The target is a CXXC motif containing zinc binding protein from Notodromas monacha, or possibly one domain of it: MMVKIGLQIKARLEYLSKLNIQDEAYLRVFKAKCTNCGEVTKHMDFTRFDKEALSGGRGHAMLHYKCKLCSRENHMSLLPLTLQPYYGIESENFKTIAEFDCHGLELVDFIPTKGWRVEVENSHKKFEDVDLAEREWMNYDDCAKVSVGVYELEHCFVKIPQHVVIVMSNRPICD

The starting binder is a nanobody, numbered sequentially rather than by an antibody scheme: EVQLVESGGGVVQPGGSLRLSCVASRIDVDDYNMAWYRQTPGNQRDWLATIFWDDDTEYADSVKGRFTVSRDNAKNTVYLQMNSLRPEDTALYYCRDNVFGYWGQGTLVTVSS

Predicted starting complex, target first:
Amino acid sequence: MMVKIGLQIKARLEYLSKLNIQDEAYLRVFKAKCTNCGEVTKHMDFTRFDKEALSGGRGHAMLHYKCKLCSRENHMSLLPLTLQPYYGIESENFKTIAEFDCHGLELVDFIPTKGWRVEVENSHKKFEDVDLAEREWMNYDDCAKVSVGVYELEHCFVKIPQHVVIVMSNRPICD
Amino acid sequence: EVQLVESGGGVVQPGGSLRLSCVASRIDVDDYNMAWYRQTPGNQRDWLATIFWDDDTEYADSVKGRFTVSRDNAKNTVYLQMNSLRPEDTALYYCRDNVFGYWGQGTLVTVSS
Repeated sequence: MMVKIGLQIKARLEYLSKLNIQDEAYLRVFKAKCTNCGEVTKHMDFTRFDKEALSGGRGHAMLHYKCKLCSRENHMSLLPLTLQPYYGIESENFKTIAEFDCHGLELVDFIPTKGWRVEVENSHKKFEDVDLAEREWMNYDDCAKVSVGVYELEHCFVKIPQHVVIVMSNRPICD
Repeated sequence: EVQLVESGGGVVQPGGSLRLSCVASRIDVDDYNMAWYRQTPGNQRDWLATIFWDDDTEYADSVKGRFTVSRDNAKNTVYLQMNSLRPEDTALYYCRDNVFGYWGQGTLVTVSS
């Protein structure tokens, strides 16, 4: 059974106009729950499955996971066209930055790693390959003479309705 | 403050065996990909072996068939069993977690007659 899951992040941005993942392949460390039996995985690192995609080009990898408890074949994949930046004006609010097609899996955890880019507010300065595994990062812009950073990074997952005729009231935002 | 502490290094003759240990604190070794590397003076660290989150393993061609990576979750320890050791295996050996990028301090292995 396919479910579309949104990954949301929330962070306090200081003197940054934009935070984004450089390539979809860097969204790679997750825990999931098998919806058949409730077994929760270890931290799945897509690096093994993404190595060949990264060397041969860009793209999403489909993770195939056979549940260790019930043996059901499950899979999930990132939807590359759903990638969104996190802008400075969104600071301290949750925003969906990526969506996944999940077949038999429910996402329950995410660890940000390397591969993030930030742009300094009112500057030409960018920092590449930022590592957010510790849920924060800081640096100094020599030209603007200001400290910049990402702080208090949080994540959550929301189910994305497929065909919702009933509107309005239920926006899938963590809070 | 994740800490990885390697041990088990020493001096051994060619053809011999050693078992290296990496004890982790503040992370569970069974919850992440864990890897072994080695480094000779003046060179970059070379990847040797990885044990993945799903217990699968991969090895560099230079050690495949001679080295085996494993872990003991009760002791929160990752092992590298090294057999048929050669002089070119002389190096400082490190373990590493692949998610947060922590390194141990290393343990020295010397293979000489």

The target's site includes a loop running from T41 to D45, helical R48, strand residues V29, K31, Y65 and I111, and further loop residues such as R28, K68, K114, A133 and E134. Nothing here is measured: all structures and effects on binding are computed. Each round modifies the template, the best design so far.

Round 1 tries D54R in CDR2. The binder's D54 forms a salt bridge with target R48 and a backbone hydrogen bond to K68. Grafting D54R onto the template greatly loosens its predicted grip. No reliable pose emerges, probably because a positive charge now faces basic neighbours.

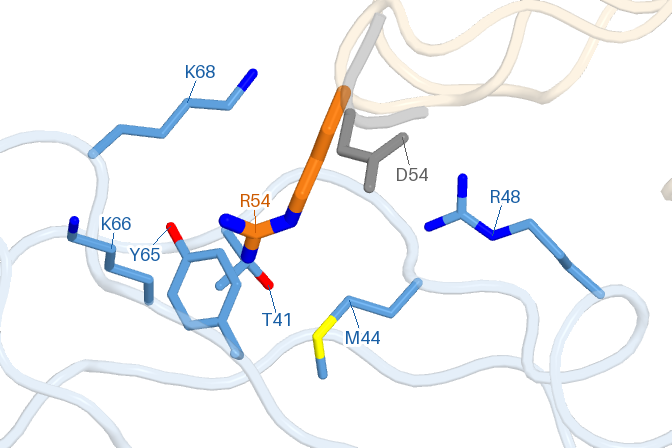
D54R, overlaid on the earlier pose near target R48 and K68, with the old side chain gray, the new one orange and target residues blue. Throughout, dashed lines are the polar contacts of just the one model drawn; the text goes by what most predictions agree on, which may be fewer bonds.

Round 2 tries N33Q in CDR1, where the asparagine only grazes target D45. After N33Q, the binder is predicted to hold on far more loosely. Its placement becomes uncertain. So light a contact does not explain this, though a longer side chain may lack room.

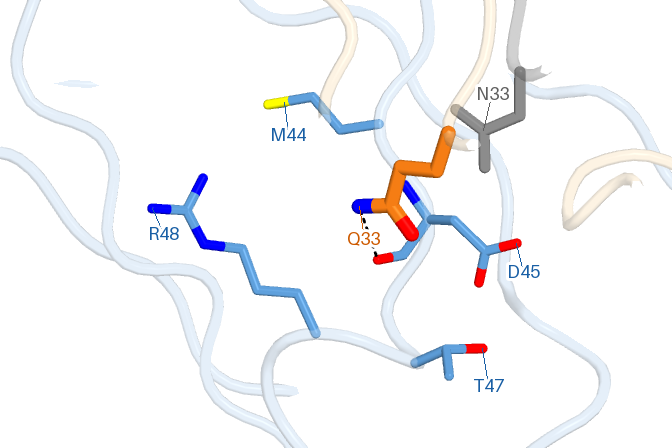
N33Q beside target M44, D45, T47 and R48.

Round 3 pairs D56E in CDR2 with N98K in CDR3. D56 makes a salt bridge with target R48, while N98 brushes R28 and D45. With both substitutions, modelled binding is weaker. There is no dependable pose, and we cannot separate the longer acid's effect from the added positive charge.

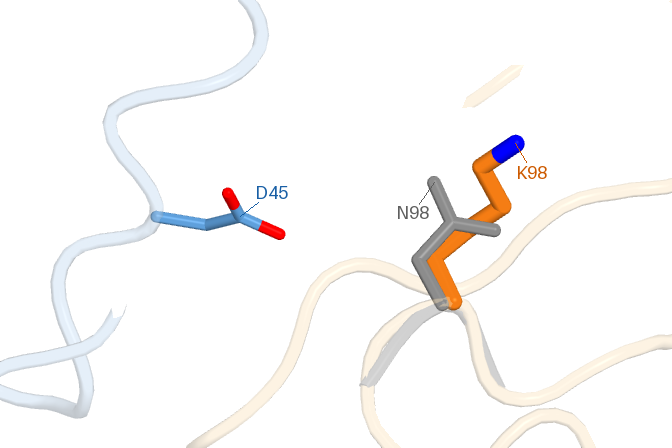
N98K, overlaid on the earlier pose near target D45.

Round 4 tries F52A in CDR2, where the ring rests against target R48. The predicted call on F52A is better, and it enters the template. Alanine only skims R48 and F49, and the hydrogen bond from binder D54 to K68 disappears. Lost contacts do not explain a gain, but perhaps the ring was crowding R48.

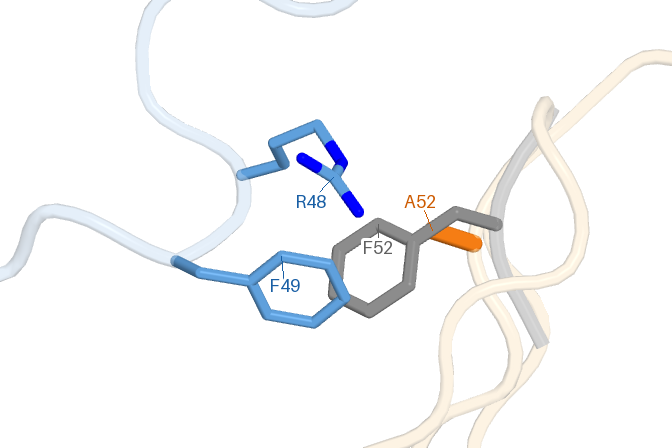
F52A beside target R48 and F49.

Round 5 tries G101E in CDR3, where glycine has no lasting target contact. The binder with G101E is expected to bind more avidly, so this substitution is kept. Glutamate forms a salt bridge with target K114, which plausibly outweighs its closeness to acidic D50. Binder E58 also gains contact with K51, and N98 a backbone hydrogen bond to R28.

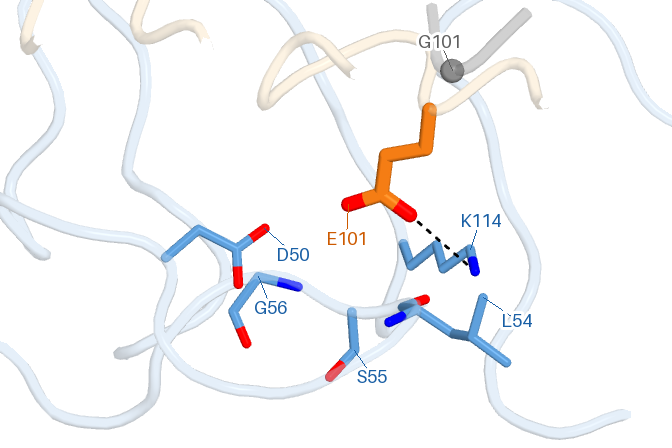
G101E with target D50 and K114.

Round 6 combines W53S in CDR2 with F100N in CDR3. W53 lies against target K42, H43, M44 and Y65, and F100 against A133 and E134. Grafting on this pair sharply loosens the predicted grip. The model finds no convincing arrangement. Replacing both rings with small polar groups probably sacrifices packing, though their separate shares are unknown.

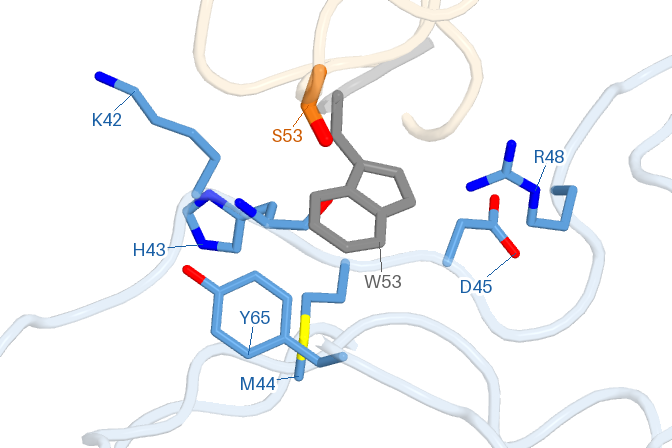
W53S, overlaid on the earlier pose near target K42, H43, M44 and Y65.

Round 7 combines D54W and E58Y in CDR2. In the current template, D54 pairs with target R48 and again hydrogen-bonds to K68, while E58 touches F49 and forms a salt bridge with K51. After these substitutions, the binder is predicted to hold on much more loosely. No trustworthy pose remains. Either lost charge, or the added bulk, could be responsible.

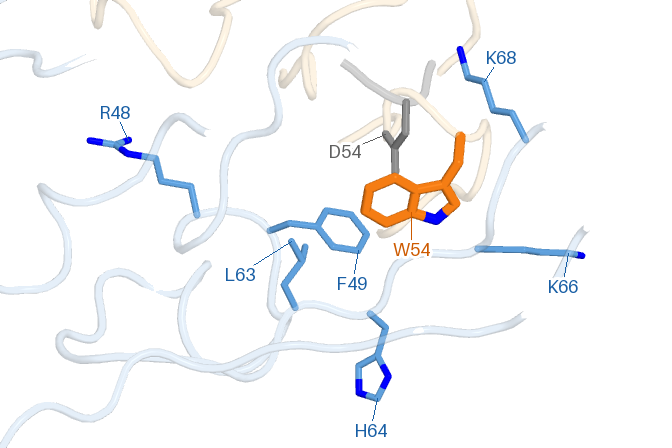
D54W among target R48, F49, K66 and K68.

Round 8 tries D31E in CDR1. D31 forms a salt bridge with target K31 and nestles against H43, hydrogen-bonding through both side chain and backbone. With D31E, computed binding is weaker. Glutamate keeps K31 and most links to H43, and adds a salt bridge to K42. However, binder N33, W47 and T50 lose their contacts with target R48, K51 and F49, respectively. The extra length may unsettle the neighbouring interface.

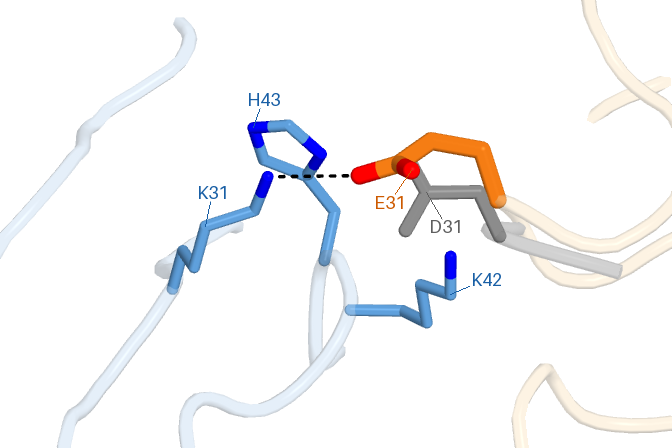
D31E with target K31, K42 and H43.

Round 9 tries D30E in CDR1, where aspartate makes a salt bridge with target K42. The predicted call on D30E is far worse. The binder has no well-defined placement. Since the charge is unchanged, this position probably depends on aspartate's shorter reach.

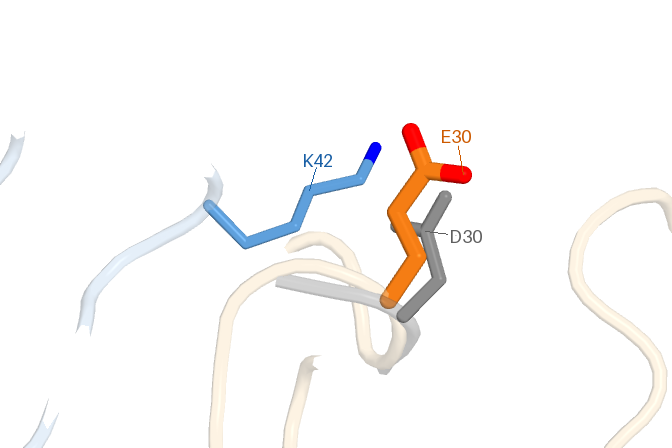
D30E, overlaid on the earlier pose near target K42.

Round 10 tries N33D. In this template, N33 hydrogen-bonds to the backbone of target R48. The binder with N33D is expected to bind less avidly. Aspartate merely brushes H43 and R48. Binder D54 gains packing against K68 and E101 a salt bridge with R28, but D30 loses its bridge to K42, and W47 and T50 lose their contacts. A likely cause is that aspartate cannot donate asparagine's hydrogen bond and brings negative charge near target D45.

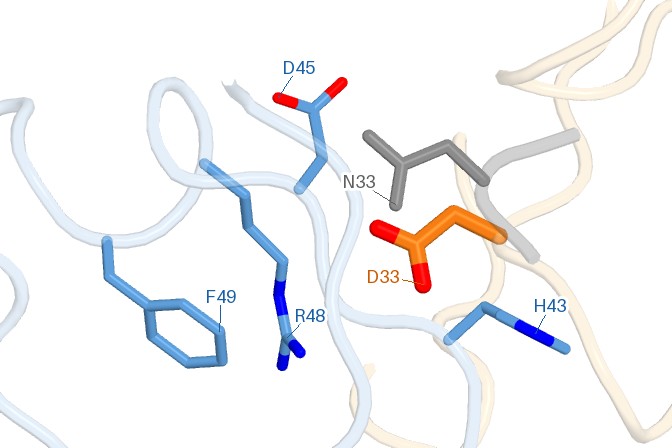
N33D beside target H43, D45, R48 and F49.

Round 11 combines E58W with F100R. Binder E58 contacts target F49 and pairs with K51, while F100 rests on A133 and E134. Grafting on both greatly weakens the predicted grip. No credible pose results. Losing the salt bridge or putting a charge in the ring's place could each contribute.

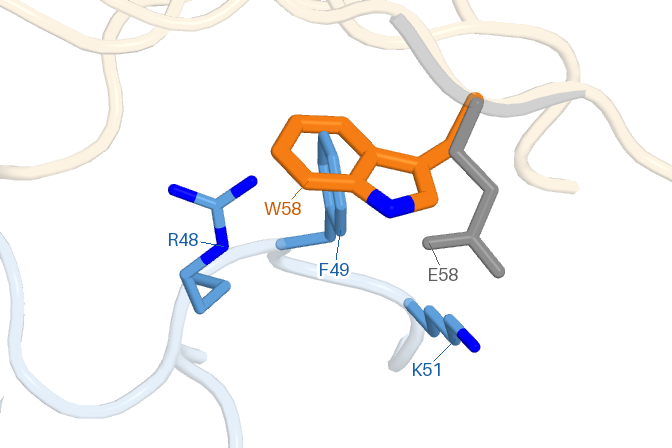
E58W, overlaid on the earlier pose near target R48, F49 and K51.

Round 12 combines D31E with N33T. Binder D31 engages target K31 and H43, and N33 bonds to the backbone of R48. After both substitutions, the binder is predicted to hold on more tightly, and the pair joins the template. The pose shifts: E31 keeps the K31 salt bridge and all the hydrogen bonds to H43 while leaning on K42, and T33 only grazes D45. Binder F100 gains contact with I111, Y32 gives it up, and W47 and T50 lose their contacts.

Compare round 8, where D31E alone lowers predicted binding on the same template. Threonine makes the difference, perhaps because a compact, neutral residue lets the longer acid settle. N33T is never tried alone, so it may need that partner.

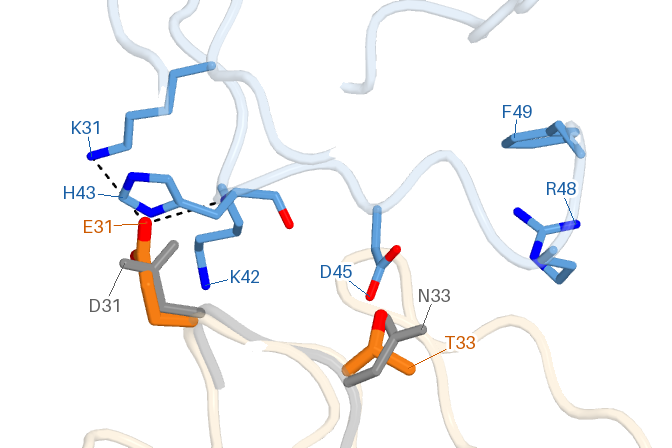
D31E and N33T with target K31, K42, H43, D45 and R48.

Round 13 tries F100W, where phenylalanine now sits against target I111 and A133. With F100W, modelled binding is much weaker. Tryptophan touches the same residues, but binder V99 loses packing with I111, E101 loses packing with K114, and E31 drops a hydrogen bond to the H43 backbone. The larger ring probably displaces its neighbours.

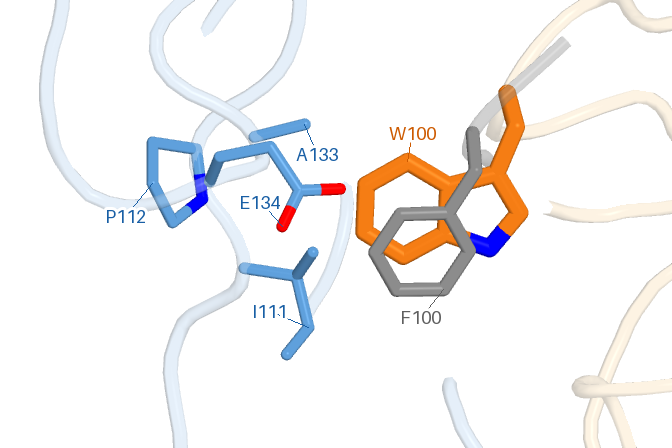
F100W against target I111, P112, A133 and E134.

Round 14 combines V99I and F100H in CDR3. V99 lies against target V29 and I111, and F100 against I111 and A133. The predicted call on this pair is far worse. The pose cannot be assigned with confidence. Isoleucine may be too large, or histidine too polar, for this greasy patch.

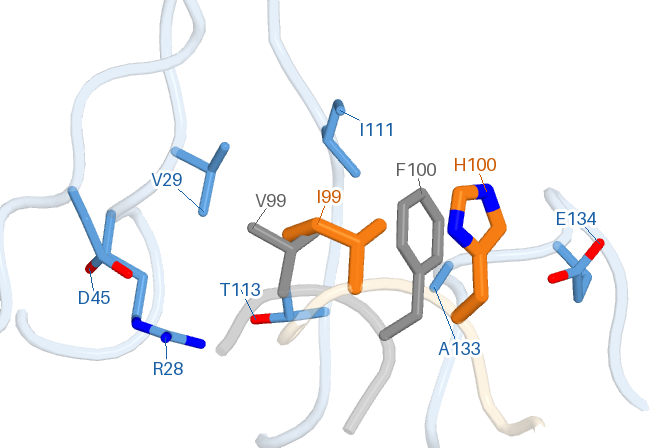
V99I and F100H near target V29, I111 and A133.

Round 15 tries E31Q. Binder E31 pairs with target K31, leans on K42 and hydrogen-bonds to H43. The binder with E31Q is expected to bind far less avidly. No reliable pose is found. Glutamine has almost the same shape, which points to the lost negative charge.

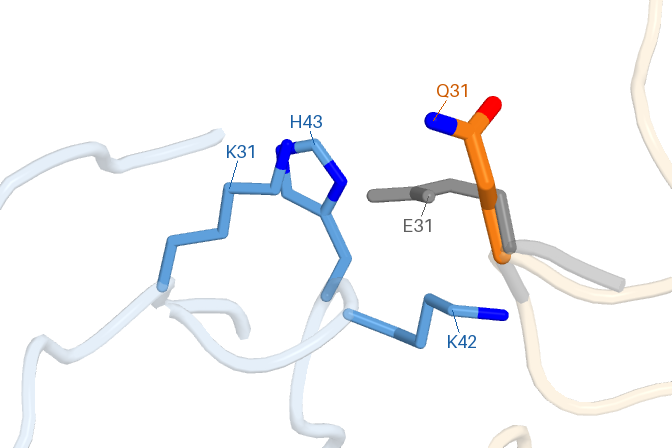
E31Q, overlaid on the earlier pose near target K31, K42 and H43.

The best design overall comes from round 12 and carries D31E, N33T, F52A and G101E. It is predicted to bind far better than the start, with moderate confidence in its interface.

Its sequence is: EVQLVESGGGVVQPGGSLRLSCVASRIDVDEYTMAWYRQTPGNQRDWLATIAWDDDTEYADSVKGRFTVSRDNAKNTVYLQMNSLRPEDTALYYCRDNVFEYWGQGTLVTVSS

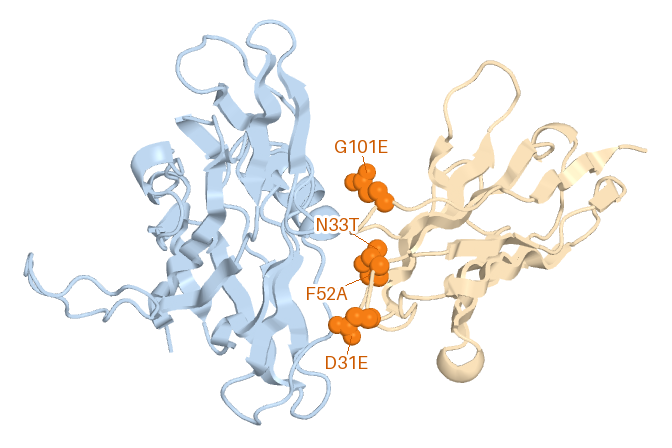
The final complex, with the target pale blue, the binder pale orange and side chains that differ from the start as orange spheres.

For this target, the predictions favor acids facing its basic residues: binder D30 at K42, E31 at K31, D54 and D56 at R48, and E101 at K114. Length matters too, with aspartate preferred at 30, and glutamate at 31 favored only alongside T33. Between the charges, the model places binder W53 against the target's K42 to D45 loop and Y65, and V99 and F100 on the hydrophobic patch of V29, I111 and A133. Support for D56, W53 and V99 rests only on contacts and paired substitutions.

The predictions also favor a small side chain at binder position 52 and a compact, neutral one at 33. They argue against removing the charge at 31, reversing it at 54, putting glutamine or aspartate at 33, and enlarging the ring at 100.